# Designing a minibinder against a bacterial nucleotidyltransferase domain-containing protein

Target sequence: MPKATPKFDFTRIDRRTARVTPALIAAVRDRIIEHLRPEKIILFGSRAKGRATPASDIDLMLVLNNNHPLSGVKQRDRFGAVLDLFRYRSFGLDAIVLTDAEVEKIRRENEGEWDLMLEILEEGKIIYDNCQSENKRAPSTTRARMVSQG

Starting binder sequence: SDEDLSEEERERLAAEDFNRFMRIARKMAEEAVARGEKGLRGGIPFDPDNERFKRLVFRQFRRLQGYAPDDEFALRQAQRNWDALKRQ

The predicted pose of the binder on its target:
Amino acid sequence: MPKATPKFDFTRIDRRTARVTPALIAAVRDRIIEHLRPEKIILFGSRAKGRATPASDIDLMLVLNNNHPLSGVKQRDRFGAVLDLFRYRSFGLDAIVLTDAEVEKIRRENEGEWDLMLEILEEGKIIYDNCQSENKRAPSTTRARMVSQG
Amino acid sequence: SDEDLSEEERERLAAEDFNRFMRIARKMAEEAVARGEKGLRGGIPFDPDNERFKRLVFRQFRRLQGYAPDDEFALRQAQRNWDALKRQ
Repeated sequence: MPKATPKFDFTRIDRRTARVTPALIAAVRDRIIEHLRPEKIILFGSRAKGRATPASDIDLMLVLNNNHPLSGVKQRDRFGAVLDLFRYRSFGLDAIVLTDAEVEKIRRENEGEWDLMLEILEEGKIIYDNCQSENKRAPSTTRARMVSQG
Repeated sequence: SDEDLSEEERERLAAEDFNRFMRIARKMAEEAVARGEKGLRGGIPFDPDNERFKRLVFRQFRRLQGYAPDDEFALRQAQRNWDALKRQ
């Protein structure tokens, strides 16, 4: 039997999204994973630090694989792709979308000064990490790939 | 694409992008102050209205946008965005 957990509907106005709860954040995370398939999602700002109110924005950083379709487009278009998933939202949403290569470049070029992106990467709360379990597997472990039907 | 836009439209969009980046920087500065942090190395305060803080964030914005250091269009855009920000 399904649990009596509210299901948010991001395809129309849903006034339940006006109050940001842990359940809403999880639903936002899951919709992003489904449609954009990021490598990592990081929550930052007041919600990551436990000072958020129900009316506070959801502030996210996405990290994409370098081969992601959005890797070649401008930051505005990456942000727009996230917002398009939540067109009818009643909550505030900000997103910064970087690739792995951009993260590496920011780290490499930093000369020890404070950096907004590094602050988010270091102080944010990871709420999704696609590669978390893969770093623990032995390299000789064979992973059978199933042939997908077209 | 941005290449099909007039210079004025590209400038407006770049200013909007910078303003969003500054909004995020303001949130992070406020969180740092809430943690008891007073400022950055070199005496720059965590104060989104401080000119030195805004200049630091502005340089980071340009870097994130991938502008080459000698890209004359990008340098002109950067100066115009900075001038607009100072008038606020």

All structures and binding effects described here were predicted by computation, and none was measured.

## Helix 1 and its neighbouring loops

The first candidate, K27A + V57N, was predicted to bind the target far worse than the starting design. Binder Lys27, in helix 1, had formed salt bridges with target Asp57, Asp59 and Asp94, whereas binder Val57, in helix 2, had only grazed target Trp114. The variant could not be placed reliably on the target, so its contacts were unknown. Losing the positive charge at the aspartate cluster was the likelier cause, although neither mutation was tested alone.

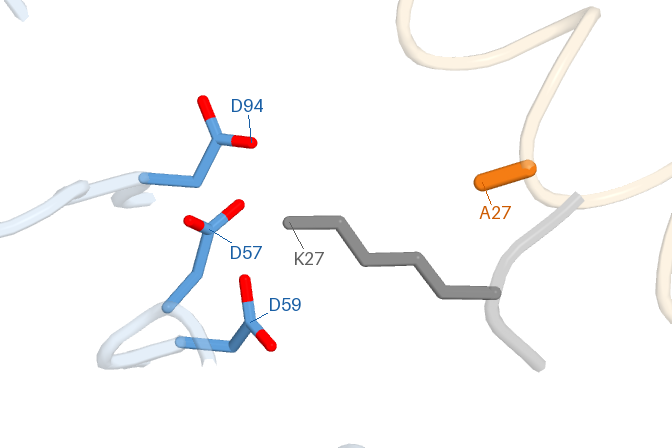
K27A laid onto the earlier pose, with the old side chain in gray, the new one in orange, and target Asp57, Asp59 and Asp94 in blue. Dashes in these pictures mark polar contacts in a single prediction; the discussion ignores those that don't recur across predictions.

The computed affinity of R23L + L40V came out behind that of the running best, still the starting design. Binder Arg23 had paired with target Asp94, and the binder's loop residue Leu40 had rested against target Trp114. Neither replacement held a lasting contact: leucine lacked the charge, and valine probably lacked the reach.

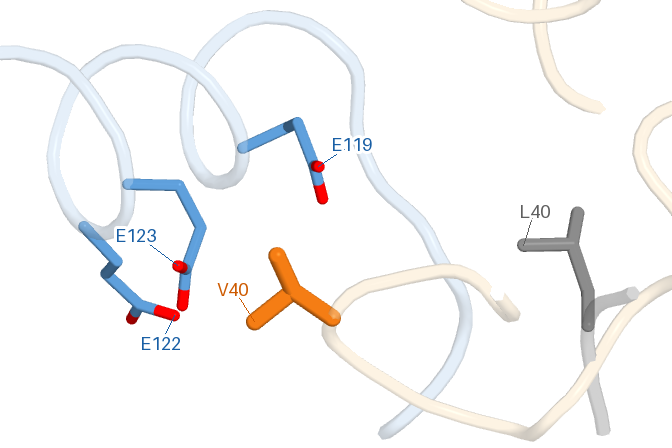
L40V, with the old binder laid onto the new pose, beside target Glu119, Glu122 and Glu123.

With D2E + A25Y, the modelled binder ended up binding about as well as before. Binder Glu2 kept the aspartate's salt bridge to target Arg76 and also paired with target Lys74. Binder Tyr25 touched target Leu116, as alanine had, and reached target Trp114, but binder Phe53 lost contact with that ring. Gains and losses may have cancelled, and the mutations were not kept.

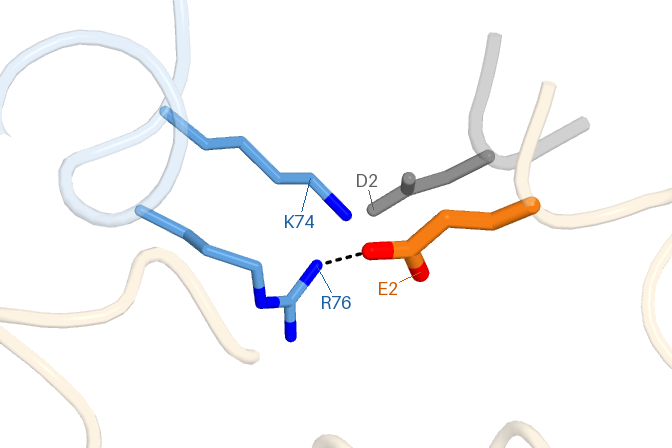
D2E with target Lys74 and Arg76.

## The C-terminal half of helix 1

M28E + A78F rendered the binder more potent in predicted binding, and this candidate became the running best. Binder Met28 had lain against target Phe44, Leu116, Glu119 and Ile120. Glutamate retained the Leu116 contact and exchanged the remaining packing for a salt bridge with target Lys49. Binder position 78, in helix 3, had no persistent target contact before or after, but an indirect contribution through the fold could not be excluded.

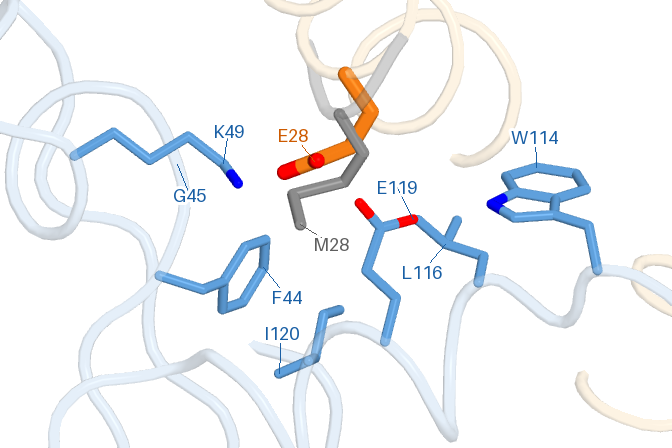
M28E among target Phe44, Lys49, Leu116, Glu119 and Ile120.

Following A32R + A68P, predicted affinity increased, and both mutations joined the running best. Binder Ala32 had made no stable contact, whereas the long, positive arginine formed salt bridges with Glu119 and Glu123, a turn apart on a target helix. This pairing offered a plausible explanation. Binder position 68 stayed out of the interface, though proline might have helped by stiffening its loop.

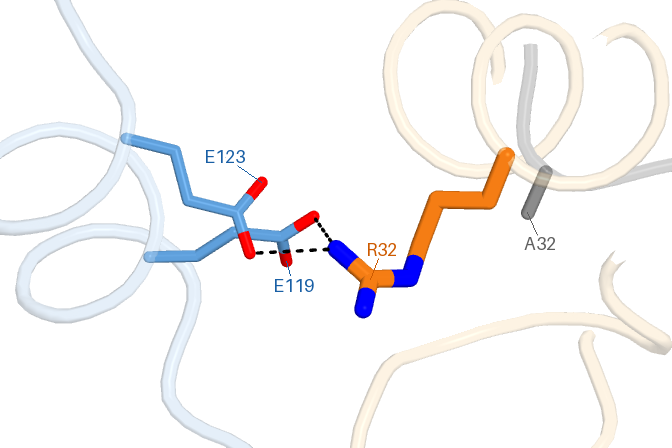
A32R with target Glu119 and Glu123.

The D2F + R32E variant showed greatly reduced binding in the prediction and was discarded. Binder Phe2 lost the aspartate's salt bridge with target Arg76, and binder Glu32 lost the arginine's bridges with target Glu119 and Glu123. Charge pairing thus disappeared at separate parts of the interface, and the acidic target helix may also have repelled the new glutamate.

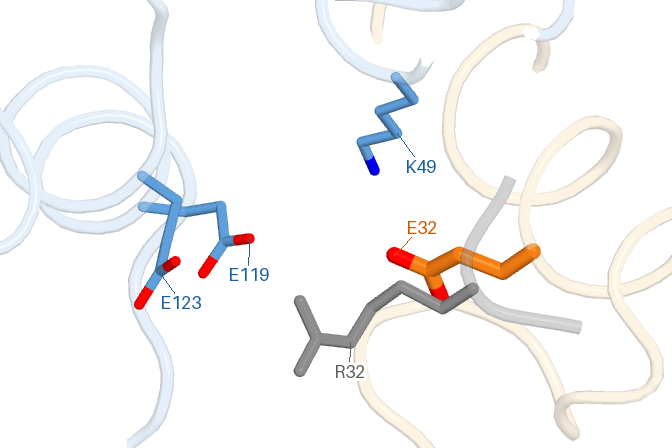
R32E with target Lys49, Glu119 and Glu123.

## The central faces of helices 1 and 2

R20Y + Q60H was predicted to bind far worse than the running best. Like the arginine, binder Tyr20 lay against target Phe79 and hydrogen-bonded to the backbone of target Ala95. In helix 2, binder Gln60 had bonded to the backbone of target Trp114 and Leu116, but histidine kept only the bond to Leu116. A rigid ring may have matched this backbone less well than a flexible amide. Binder Arg32 and Arg41 also lost bridges to target Glu123 and Glu122, respectively.

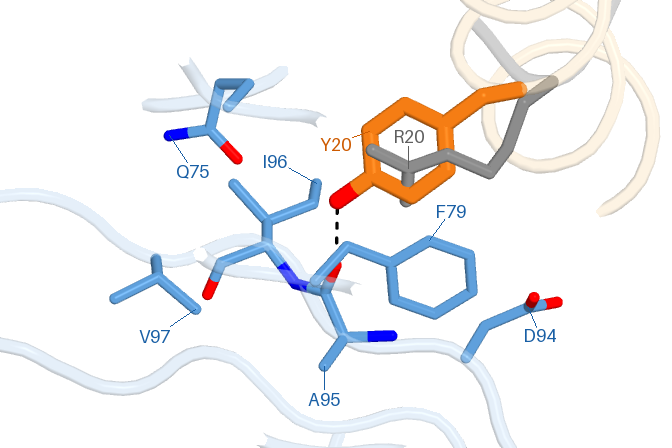
R20Y with target Phe79, Asp94, Ala95 and their neighbours.

The modelled affinity of R23I + L64I fell far behind the running best. Binder Ile64 touched target Gln75 and Met117, just as leucine had, while binder Ile23 merely brushed target Asp94, the arginine's former salt-bridge partner. Together with the earlier candidate containing R23L, this suggested that position 23 needed a positive charge. A cost from placing β-branched isoleucines in helices was also possible.

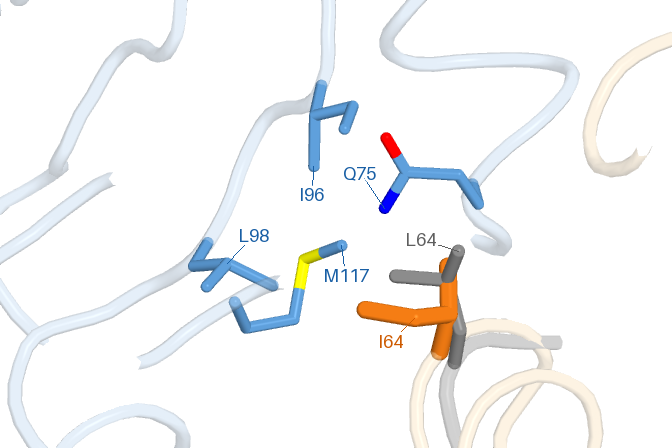
L64I with target Gln75, Ile96, Leu98 and Met117.

As for I24L + E28L, the binder was expected to bind about as well as before, and the running best stood. Binder Leu24 stayed against target Phe44 and Ile96, touching Asp94 in place of Leu116. Binder Leu28 gave up the glutamate's salt bridge to target Lys49 and hydrogen bond to the target Gly45 backbone, and packed against target Phe44, Leu116 and Glu119. Added packing and relief of the repulsion from Glu119 may have balanced the lost polar contacts.

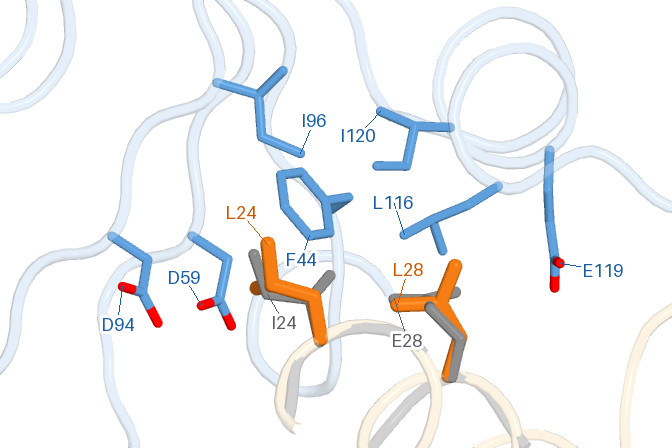
I24L + E28L with target Phe44, Asp94, Ile96, Leu116 and Glu119.

A25S + E28P left the binder less potent in computed binding. With serine, binder position 25 touched target Leu116 instead of Trp114. Binder Pro28 sat against target Leu116 and Glu119 but lacked the glutamate's polar contacts. Since leucine had given up those same contacts without a net penalty, proline's tendency to distort a helix was a likelier explanation, possibly compounded by the serine.

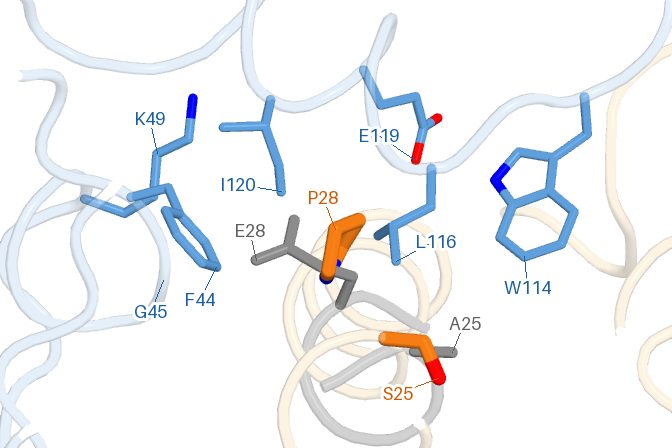
A25S + E28P with target Gly45, Lys49, Trp114, Leu116 and Glu119.

## Arginines around the hydrophobic centre

After R59H + R63F, predicted affinity decreased sharply. In helix 2, binder Arg59 had paired with target Glu113, and histidine held no lasting contact there. Binder Arg63 had bridged to target Glu109 and Asp115, whereas phenylalanine only packed against target Lys105, Ile106 and Glu109. Aromatic packing apparently could not replace positive charge along this acidic stretch.

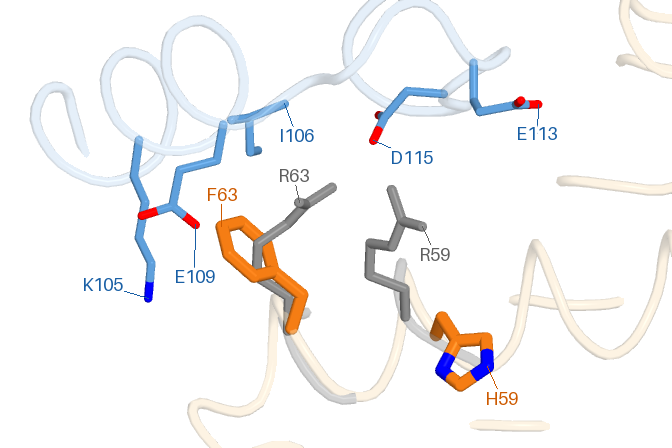
R59H + R63F with target Lys105, Ile106, Glu109, Glu113 and Asp115.

The R20E + R41K variant showed much weaker modelled binding. Binder Glu20 still touched target Phe79, but it lost the hydrogen bond to target Ala95 and brought a negative charge close to target Asp94. In the binder loop, Arg41 had bridged to target Glu122 and Glu123, while lysine only skimmed target Gly112. Conserving a charge therefore did not conserve its contacts, and either mutation could have been costly.

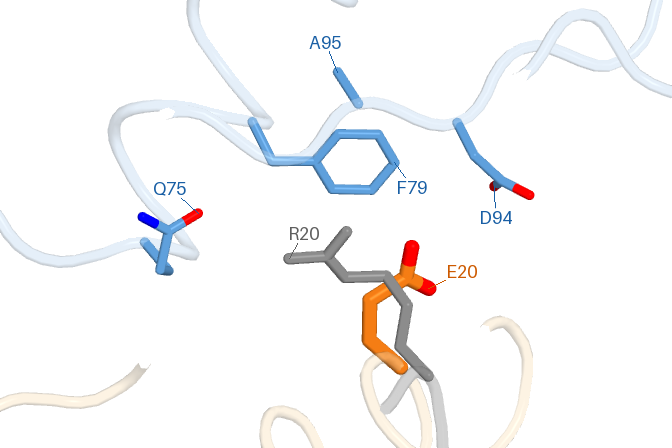
R20E with target Gln75, Phe79, Asp94 and Ala95.

E28Q + R32A was predicted to bind about as well as the running best and was not adopted. Binder Gln28 kept the hydrogen bond to target Gly45 and the packing against target Leu116, shedding both the attraction to target Lys49 and the repulsion from target Glu119. Binder Ala32 lost the bridges to target Glu119 and Glu123. Either those bridges mattered little, or neutralizing position 28 made up for them.

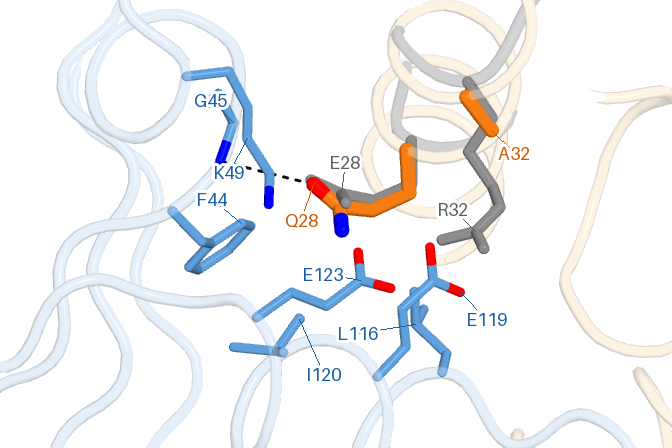
E28Q + R32A with target Gly45, Lys49, Leu116, Glu119 and Glu123.

## Helix 2 and the adjoining face of helix 1

The computed affinity of R52K + Q65M came out even with the running best, which was retained. Binder Arg52 had been in marginal contact with target Glu113, and lysine made no consistent contact. Binder Met65 settled against target Gln75, where glutamine had only brushed Gln75 and Arg76. These peripheral positions of helix 2 seemed tolerant of such changes.

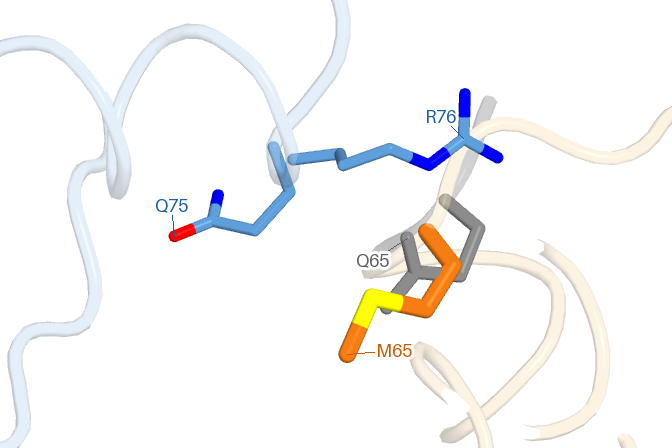
Q65M with target Gln75 and Arg76.

With R23K + R32N, predicted binding ended up about the same, and neither mutation was carried forward. Binder Lys23 preserved the salt bridge to target Asp94 and also reached target Asp57, supporting the inference that charge was what counted there. Binder Asn32 replaced the arginine's salt bridges with hydrogen bonds to target Lys49 and Glu119, apparently an adequate substitute in this combination.

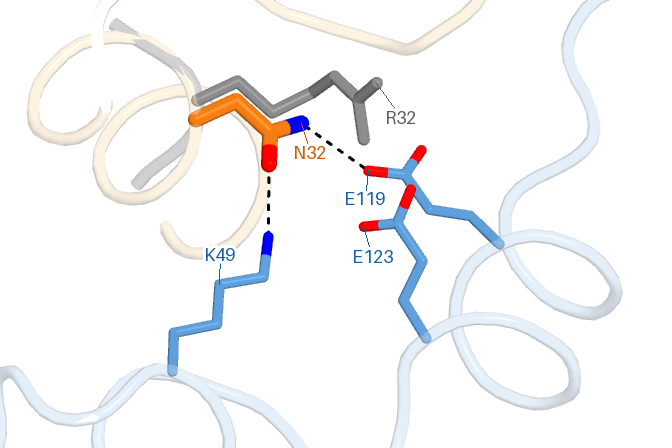
R32N with target Lys49, Glu119 and Glu123.

A34Q + L56F made the binder far less potent in modelled binding. Binder Ala34 had nestled against target Arg51, which glutamine scarcely touched. At binder position 56, packing shifted from target Glu113 and Trp114 to Trp114 and Leu116. Elsewhere, binder Lys27 lost its bridge to target Asp94, and binder Glu31 its bridge to target Arg51. The bulkier side chains may have disturbed the seating of helix 1.

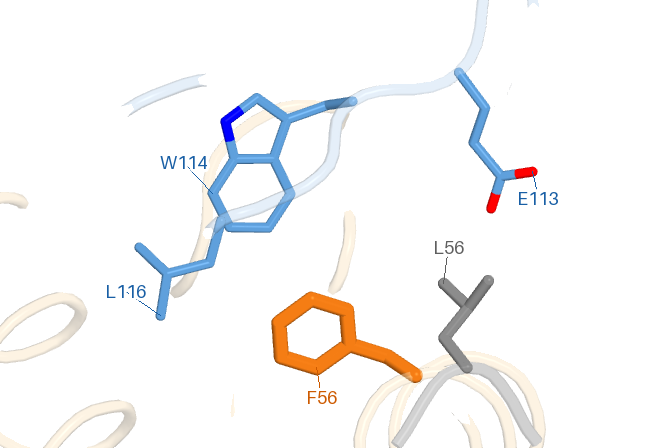
L56F with target Glu113, Trp114 and Leu116.

Following E16R + E28M, predicted affinity increased, and this candidate became the running best. The restored binder Met28 packed against target Phe44, Leu116 and Glu119, giving up the glutamate's polar contacts but removing its repulsion from Glu119. Binder position 16 made no stable contact with either side chain, although arginine may have suited the acidic site at longer range. Because the opposite exchange at position 28 had also accompanied a gain, the partner mutations or the changed background probably mattered; the contacts alone did not explain both results.

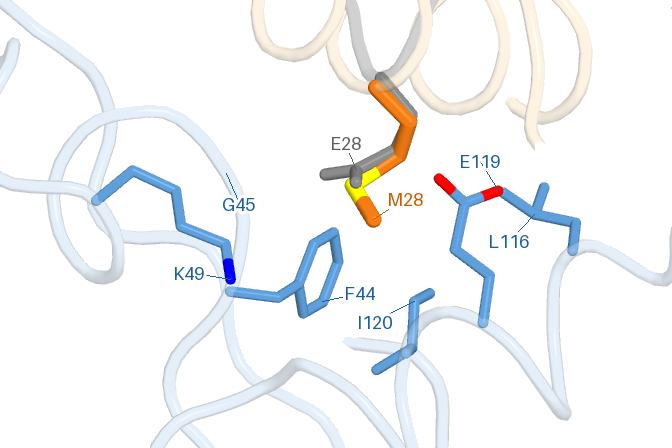
E28M with target Phe44, Gly45, Lys49, Leu116, Glu119 and Ile120.

The R32A + R59N variant showed greatly reduced predicted binding and was rejected. Neither new side chain engaged the target, so binder position 32 lost its bridges to target Glu119 and Glu123, and binder position 59 its bridge to target Glu113. The earlier tolerance of R32A pointed toward Arg59 as the greater loss, although that candidate had carried glutamine rather than methionine at position 28.

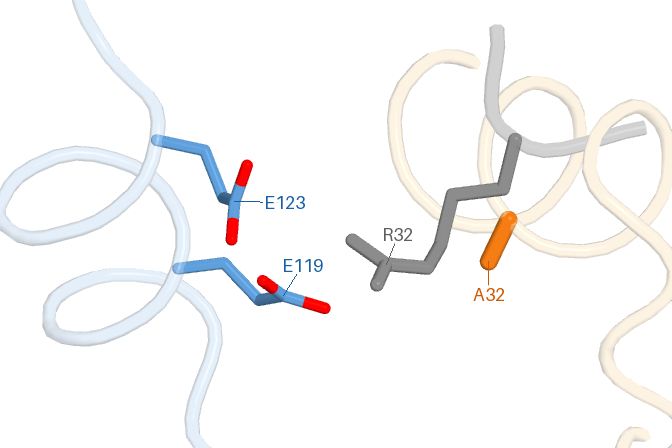
R32A with target Glu119 and Glu123.

## The whole interface

The best design overall came from the E16R + E28M candidate and was predicted to bind far better than the start. With Met28 restored, it differed from the starting design by E16R + A32R + A68P + A78F.

Final binder sequence: SDEDLSEEERERLAARDFNRFMRIARKMAEERVARGEKGLRGGIPFDPDNERFKRLVFRQFRRLQGYPPDDEFALRQFQRNWDALKRQ

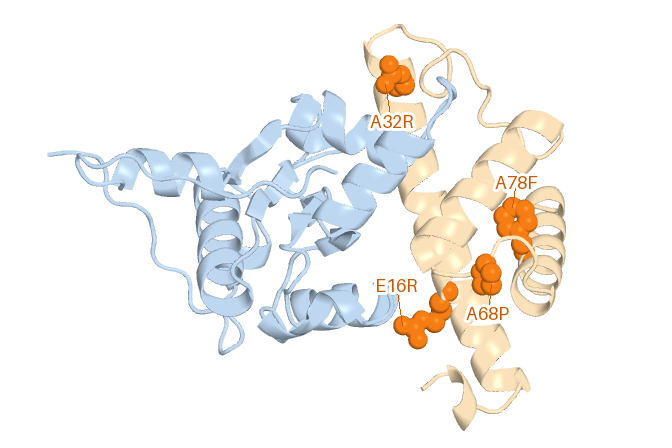
The final complex, with the target in pale blue, the binder in pale orange and the side chains that differ from the start as orange spheres.

The predictions favored a binder that surrounded a hydrophobic centre with positive charge, although paired mutations left each residue's share uncertain. On binder helix 1, this meant Lys27 at target Asp57, Asp59 and Asp94, arginine or lysine at position 23, and Arg20 beside target Phe79 and Ala95. Binder Arg32 and Arg41 met the target helix bearing Glu119, Glu122 and Glu123, with position 32 accepting neutral residues in some combinations. On helix 2, binder Arg59 and Arg63 paired with target Glu113 and Asp115.

In the centre, the predictions favored isoleucine or leucine at binder position 24 against target Phe44 and Ile96, binder Leu40 and Leu56 around target Trp114, and the amide of binder Gln60 on the adjacent target backbone. Binder position 28 accommodated methionine, leucine, glutamate or glutamine. The changes to avoid, judging from the candidates with weaker predicted binding, were removing positive charge at binder positions 23, 27, 59 or 63, placing an acid at 20 or 32, putting proline within helix 1, and adding bulk at 34 and 56 together.